# Designing a nanobody against UPF0102 protein J3U88_00545

A surface that mixes greasy side chains, charges and exposed backbone poses a chemical problem: a binder must cover the nonpolar parts while replacing the hydrogen bonds that polar groups make with water. Here that surface spans strands, a helix and loops of UPF0102 protein J3U88_00545, from Acidobacteriota. All structures and binding effects below come from computation, not measurement.

Target sequence: MIFQLVERLRGMLMPTPFWPISPWKRGEYLARRWYHRRGYHLLAKNWRHGRGEIDLIMANPREVVFVEVKARSGTTEPALHTTLSPDQKKRLTRLAQRYLNQWPEQRIPWRFDLVLVWLRRDRRHRIICTRMLKP

Starting nanobody: DVQLVESGGGVVQPGGSLRLSCVASGYISSIIVEGWYRQAPGKEREKVAHINIFGRTSYADSAKGRFTISRDESKNTVYLQMNSLRPEDTAAYYCRAIDSQTGIAYWGQGTLVTVSS

The predicted pose of the binder on its target:
């Protein structure tokens, strides 16, 4: 069964701060800032357990958001593929629960987001956030 | 490396007030000061006040209505306002922080609170 999105948020085209860092790190920074401006704070980045990895783990007073970040460069806005296999969904759910089990709170609200960071050569970027239902 | 520095302890008479401060110093942005604990001589360390992963506060029954925990995120500082102090509040008070990235906990060295006439 192919997962469907709860909501897709297409951000405004924004100035990109200049730093001599890799596109990976730039994309991650911009995604974190996008969440921070929306009342989220960082719990973890590049969190690993076994063979699994989550790019960002963010939280606000209501929920934890597990985030996969994709950075893309170019002159044409790339499309974000949102199809996840049932096995991928099960794996992500297990990984999220493993992280949440470190905390004493029970039944922590959470979701998974796919975030595309489009990095333009003119020092602008756009965030496209695809919010997914938790399994 | 991360260091937690408590301050504000001292000697006070019953009914008095003290304000404890806990400052997390260091480079790591994933450090979250989560709360205050205390340990009286011969007793186990106990939680007094806590701020959970969502920022919600909770208190031990012995502290409710008298103690208030608060956080200043701009200074990475957590406070414990203690009012209506009683002799049974006499203890070493410790702050605790957790690295949300790793789950590793850190403790301060403690600050002594003595409530006596």
């Amino acid at each position: 069964m192919i997962f469907q999105l709860v909501e897709r948020l297409r951000g405004m085209l924004m100035p990109t701060p200049f730093w001599p860092i890799s596109p990976w790190k730039r994309g991650e920074y911009l995604a974190r800032r996008w969440y921070h401006r929306r009342g989220y704070h960082l719990l973890a980045k590049n969190w690993r357990h076994g063979r699994g990895e989550i790019d960002l783990i963010m939280a606000n007073p209501r929920e934890v958001v597990f985030v996969e970040v994709k950075a893309r460069s170019g002159t044409t806005e790339p499309a974000l593929h949102t199809t996840l296999s049932p096995d991928q969904k099960k794996r992500l759910t297990r990984l999220a629960q493993r992280y949440l089990n470190q905390w004493p709170e029970q039944r922590i609200p959470w979701r998974f987001d796919l975030v595309l960071v489009w990095l333009r050569r003119d020092r602008r970027h756009r965030i496209i956030c695809t919010r997914m239902l938790k399994p | 490396d991360v260091q937690l520095v408590e301050s504000g302890g001292g000697v006070v008479q019953p009914g008095g007030s003290l304000r404890l401060s806990c400052v997390a110093s260091g480079y790591i942005s994933s450090i979250i000061v989560e709360g205050w604990y205390r340990q009286a001589p011969g007793k186990e360390r106990e939680k007094v006040a806590h701020i959970n992963i969502f920022g919600r506060t909770s208190y031990a029954d012995s502290a409710k209505g008298r103690f208030t925990i608060s956080r200043d995120e701009s200074k990475n500082t957590v406070y414990l306002q203690m009012n209506s102090l009683r002799p049974e509040d006499t203890a070493a008070y410790y702050c605790r922080a957790i690295d949300s990235q790793t789950g590793i906990a850190y403790w301060g060295q403690g600050t002594l609170v003595t409530v006596s006439s």

Numbering runs sequentially along each chain, without an antibody scheme. Every swap is in the nanobody and is made on the current lead, initially the starting design.

Candidate 1. Given I to H at position 53, F to M at position 54 and S to W at position 100, the variant is expected to bind far more weakly than the current lead. In the lead, CDR2 residue I53 rests on the target's L43 and W103, F54 covers target residues including P61, V64 and I108, and CDR3 residue S100 hydrogen-bonds to the target's L43 backbone. The variant has no reliable placement, and with three contact residues changed, none can be singled out.

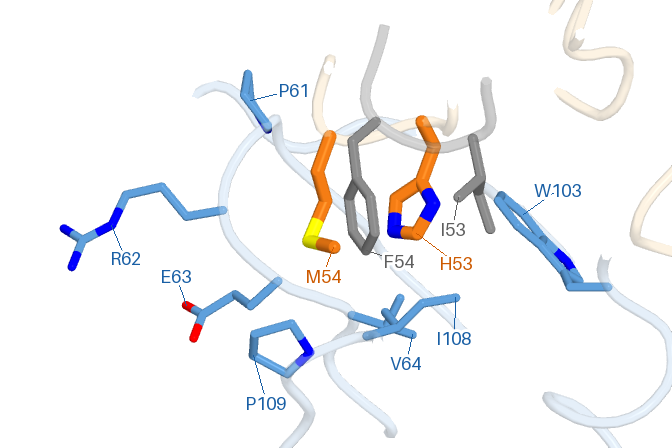
The swaps to M54 and H53 near target P61, V64 and W103, with old side chains gray, new ones orange and target residues blue. Dashes in these pictures mark polar contacts in a single prediction; the description keeps to bonds found in a majority of the models.

Candidate 2. With F to Y at position 54, I to K at position 98 and G to H at position 103, the modeled complex suggests much looser binding. No dependable arrangement emerges. The lead's I98 lies against the target's W103, so lysine may bring a charge to a nonpolar contact, though either other swap could be responsible.

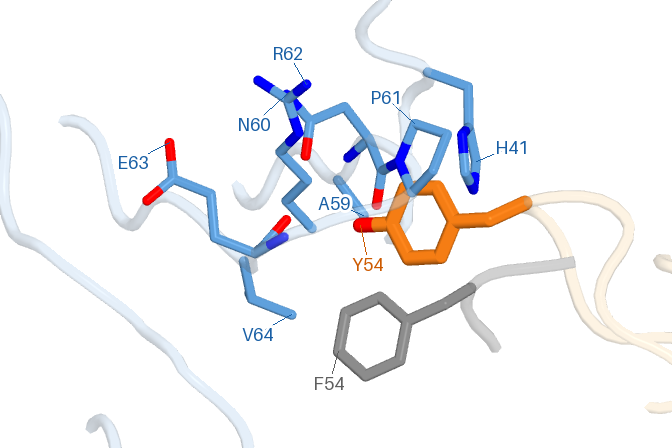
The swap to Y54, overlaid near target H41, A59 and P61.

Candidate 3. The S to N swap at position 58 leaves predicted affinity about the same. Neither side chain at this CDR2 position keeps contact with the target, which probably explains the indifference. The lead stays.

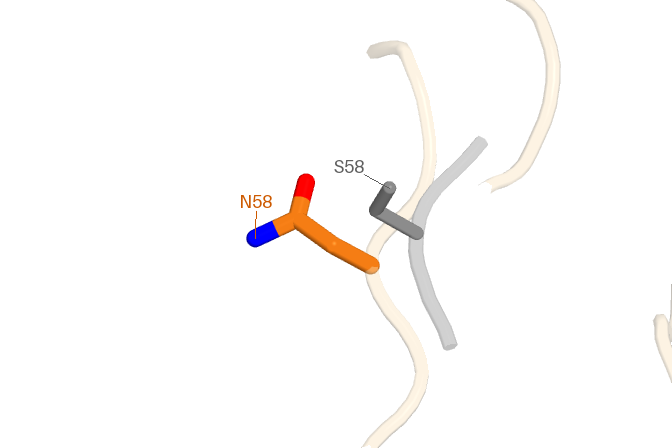
The swap to N58, with no target residue close enough to draw.

Candidate 4. Owing to N to H at position 52, I to Y at position 53 and Q to W at position 101, the complex is predicted to weaken greatly. In the lead, N52 touches the target's E105, while Q101 hydrogen-bonds to the backbone of target L43 and K45. Three bulky rings may crowd these contacts, but the variant's placement is too uncertain to tell.

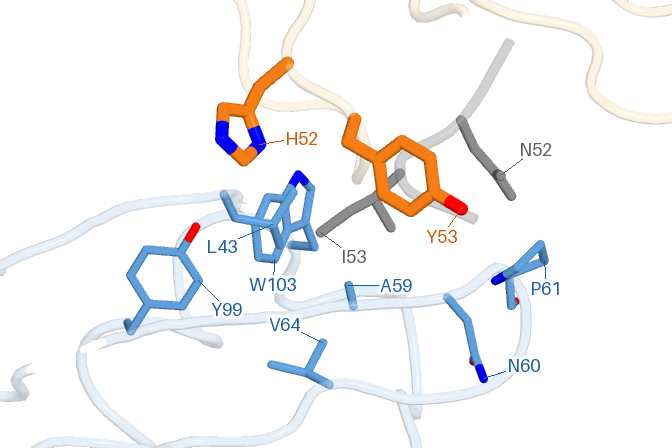
The swaps to Y53 and H52 near target L43, P61 and W103.

Candidate 5. Given V to A at position 33, the variant is expected to surpass the current lead. Neither residue at this CDR1 position steadily touches the target, yet the nanobody shifts. The I53 backbone gains a hydrogen bond to target H41, and F54 leaves target P61, R62 and E63 while gaining L43 and E105. The smaller side chain may let the loops settle differently. A33 is carried forward.

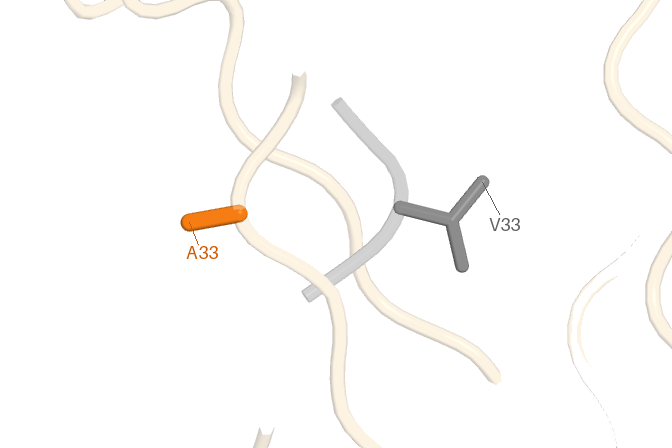
The swap to A33, overlaid on the new pose, with no target residue close enough to draw.

Candidate 6. For S to N at position 30, I to S at position 53 and F to L at position 54, modeling suggests far looser binding. The lead's I53 covers target L43 and W103, and F54 also reaches L43. Shrinking both could remove nonpolar cover, but no trustworthy pose is available to confirm this.

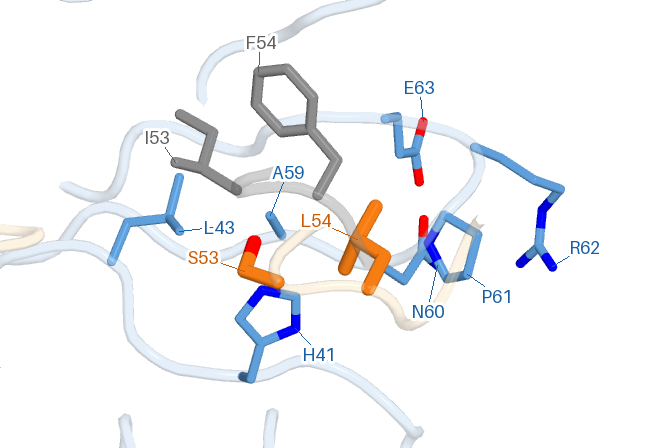
The swaps to L54 and S53, overlaid near target H41, L43 and P61.

Candidate 7. Swapping G to L at position 55, S to G at position 100 and G to D at position 103 compromises predicted affinity. The variant's docking is uncertain. Glycine lacks the hydroxyl that S100 offers the target's L43 backbone, and losing two native glycines may also restrict the loops.

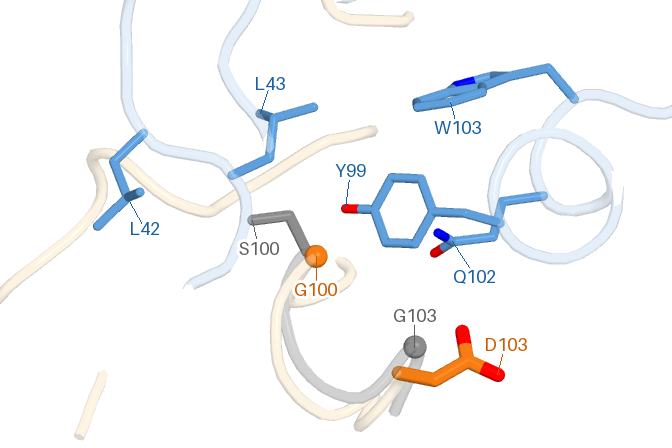
The swaps to G100 and D103 near target L43, Y99 and W103.

Candidate 8. Owing to S to G at position 30, S to D at position 100 and G to N at position 103, the complex is expected to weaken sharply. Again no clear binding mode appears. The lead's S30 only brushes target L43, making position 100 a likelier suspect: charged aspartate cannot donate a hydrogen bond as serine can.

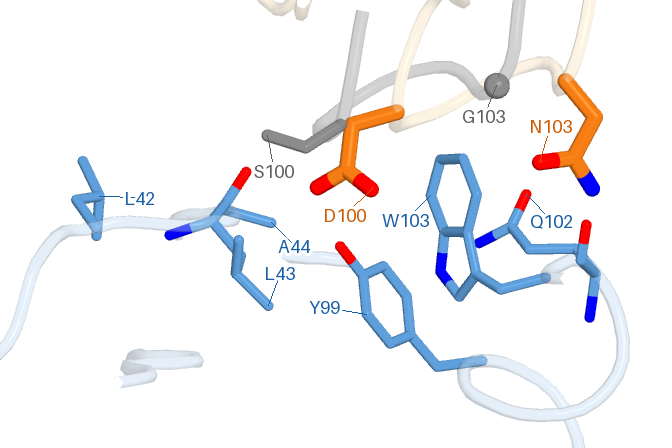
The swaps to D100 and N103, overlaid near target L43, Y99 and Q102.

Candidate 9. Given I to L at position 32, G to L at position 103 and A to D at position 105, the variant is expected to outperform the current lead. Where I32 had no lasting contact, L32 meets target L43, Q102 and W103. L103 lies against target W47, Y99 and Q102, a patch that glycine scarcely reached, while D105 only grazes Q102. The pose shifts, bringing A33 onto target P104 and F54 onto H41 and A59, while I53 loses its bond to H41. Leucines covering aromatic surface plausibly explain the gain, though the swaps are not separated. All three are kept.

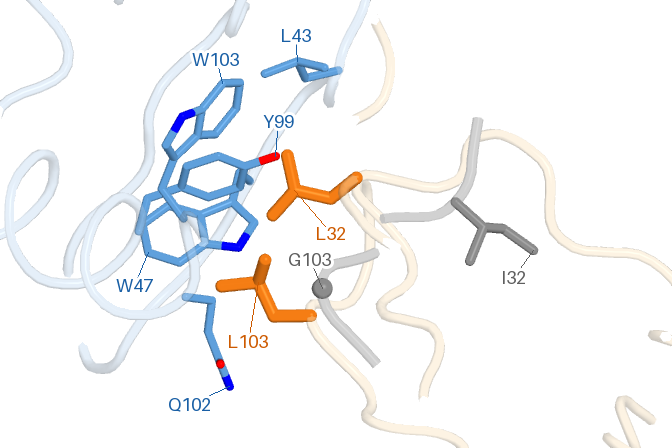
The swaps to L32 and L103, overlaid on the new pose near target L43, W47, Y99 and W103.

Candidate 10. With E to I at position 34, S to N at position 58 and I to L at position 98, the modeled complex suggests tighter binding. Positions 34 and 58 remain out of steady contact, and position 98 still just skims target Q102. Elsewhere, H50 gains a hydrogen bond to target E105, N52 settles against that glutamate, and L32 trades target Q102 for P104. Removing the acidic E34 might ease the approach to E105, but that is an inference. All three swaps join the lead.

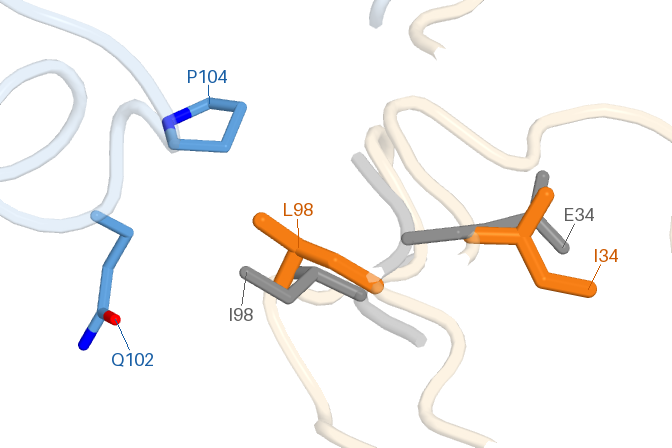
The swaps to L98 and I34 near target Q102 and P104.

Candidate 11. The S to N swap at position 100 severely compromises predicted affinity. Asparagine keeps serine's hydrogen bonds to target L43 and Y99, but neighboring Q101 loses its backbone-to-backbone bond with L43. The larger side chain probably nudges the loop off the strand, so preserving a residue's own contacts is not enough.

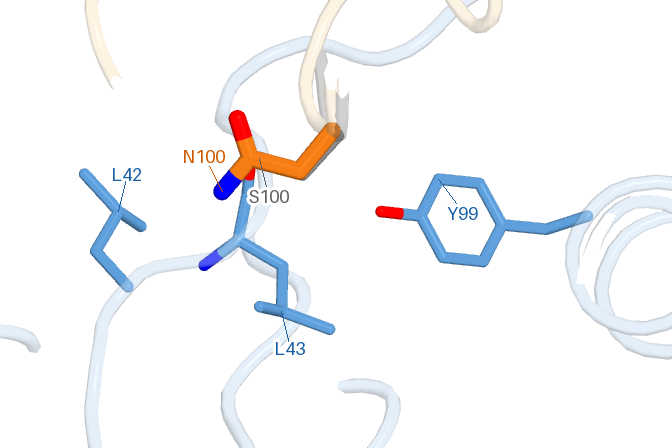
The swap to N100 near target L42, L43 and Y99.

Candidate 12. Owing to L to V at position 32, F to D at position 54 and S to G at position 100, the complex is predicted to become much weaker. The variant finds no convincing pose. Valine shortens the reach toward target L43, W103 and P104, aspartate puts a charge where a ring covered A59 and P61, and glycine removes the hydroxyl. Any of these could contribute.

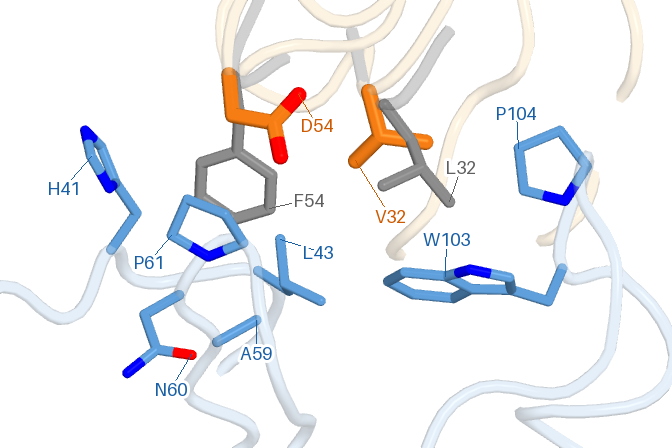
The swaps to V32 and D54, overlaid near target L43, P61 and W103.

Candidate 13. Given L to P at position 103, the variant is expected to fall far short of the current lead. Proline loses leucine's contacts with target W47 and Y99 and hardly reaches Q102. L32 also leaves target P104, and F54 leaves H41. This single swap supports the value of leucine here, although proline's backbone constraint may matter as well as its short reach.

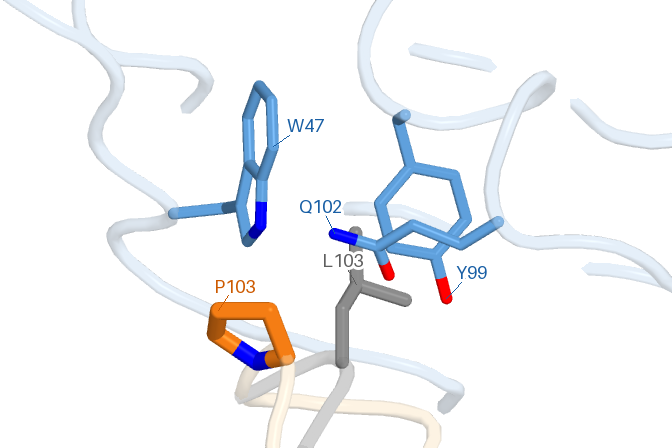
The swap to P103 near target W47, Y99 and Q102.

Candidate 14. For L to I at position 32, F to K at position 54 and L to V at position 98, modeling suggests much looser binding. No placement is reliable. Isoleucine branches closer to the backbone than leucine and may fit poorly against target W103, while lysine brings charge to the patch around A59 and P61.

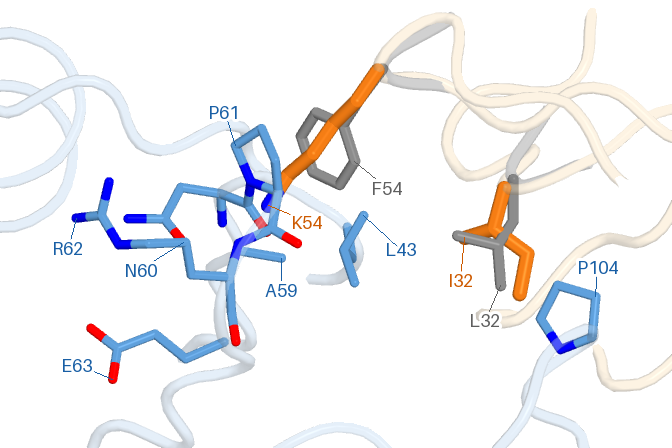
The swaps to K54 and I32, overlaid near target L43, P61 and P104.

Candidate 15. Swapping N to L at position 52, R to K at position 56 and L to V at position 98 lowers predicted affinity. The pose shifts: L52 touches target P104, K56 hydrogen-bonds to target Q106, and V98 loses its faint contact. The bonds from N52 and H50 to target E105 both disappear, and the new contacts apparently do not compensate.

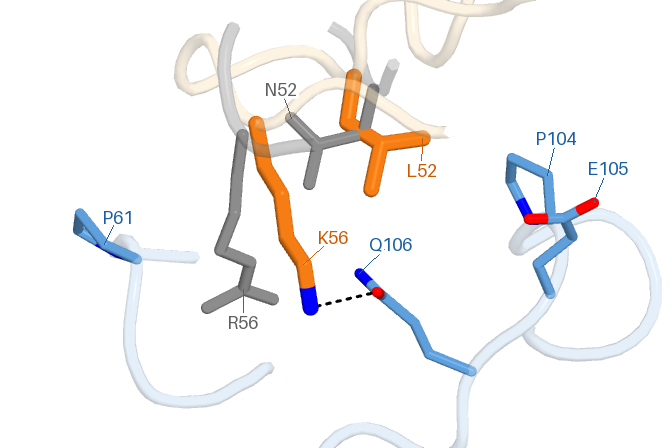
The swaps to L52 and K56 near target P104, E105 and Q106.

Candidate 16. Owing to N to G at position 52, I to Y at position 53 and S to N at position 100, the modeled complex weakens. In a shifted pose, Y53 goes well beyond isoleucine's light touch, meeting target M1, H41 and L43 and hydrogen-bonding to H41. However, both bonds to target E105 vanish, as does Q101's backbone bond to L43. The drop is smaller than with N100 alone, so the other swaps may partly offset it.

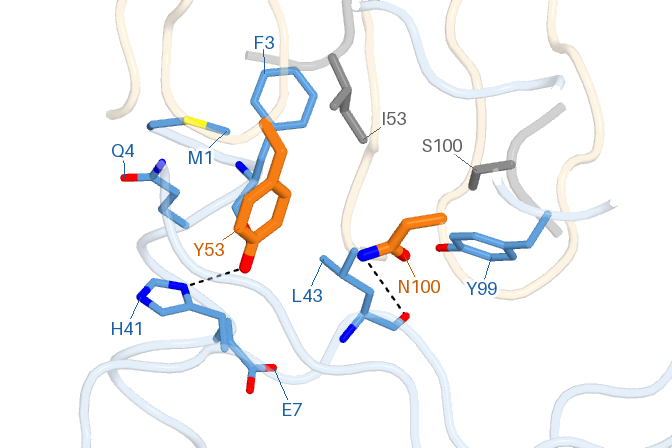
The swaps to N100 and Y53 near target M1, H41, L43 and Y99.

Candidate 17. Given Q to L at position 101, the variant is expected to bind far less well than the current lead. Glutamine lies on target A44 and hydrogen-bonds to the K45 backbone, which a leucine side chain cannot do. This swap alone leaves the pose uncertain, suggesting that the amide helps anchor CDR3.

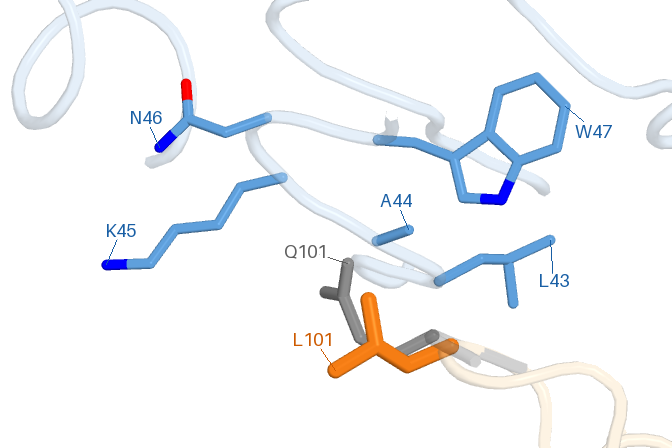
The swap to L101 near target L43, A44 and K45.

Candidate 18. With F to L at position 54, the modeled complex suggests essentially unchanged binding. Phenylalanine covers target H41, A59, N60 and P61. In a shifted pose, leucine keeps P61 and reaches R62, E63 and I108, while L32 trades target P104 for Y99. A ring thus seems dispensable here, and the lead keeps F54.

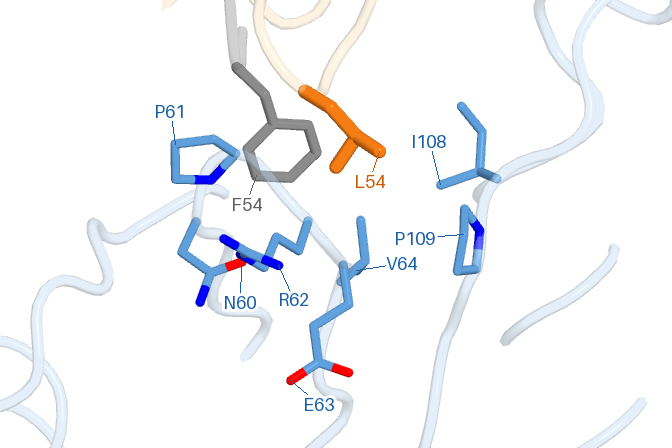
The swap to L54, overlaid on the new pose near target P61, R62, E63 and I108.

The best design overall is candidate 10, which combines the swaps of candidates 5, 9 and 10. It is predicted to bind far better than the starting nanobody, with moderate confidence in its interface.

Final nanobody: DVQLVESGGGVVQPGGSLRLSCVASGYISSILAIGWYRQAPGKEREKVAHINIFGRTNYADSAKGRFTISRDESKNTVYLQMNSLRPEDTAAYYCRALDSQTLIDYWGQGTLVTVSS

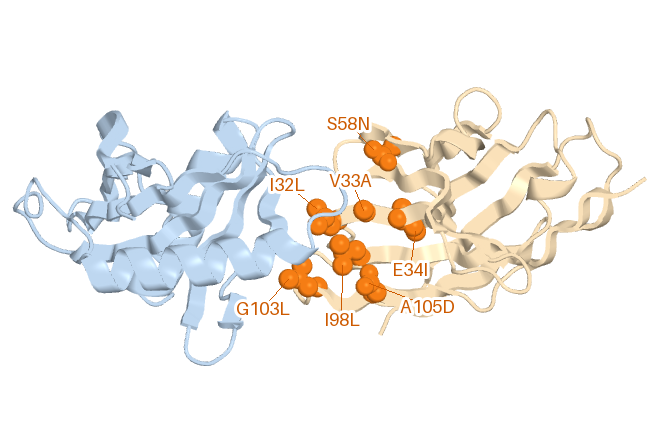
The final complex, with the target pale blue, the nanobody pale orange and side chains that differ from the start as orange spheres.

The predictions favor a binder that holds the target's L43 to K45 backbone with a small hydroxyl at position 100 and a glutamine amide at 101. Around that anchor they favor leucine at 103 against target W47 and Y99, leucine at 32 against target L43, W103 and P104, and a small alanine at 33. Position 54 accepts phenylalanine or leucine near target P61, while H50 and N52 supply polar partners for target E105. Single swaps argue against asparagine at 100, leucine at 101 and proline at 103. Combined swaps argue, less firmly, against charge at 54 and against leaving E105 without its hydrogen bonds.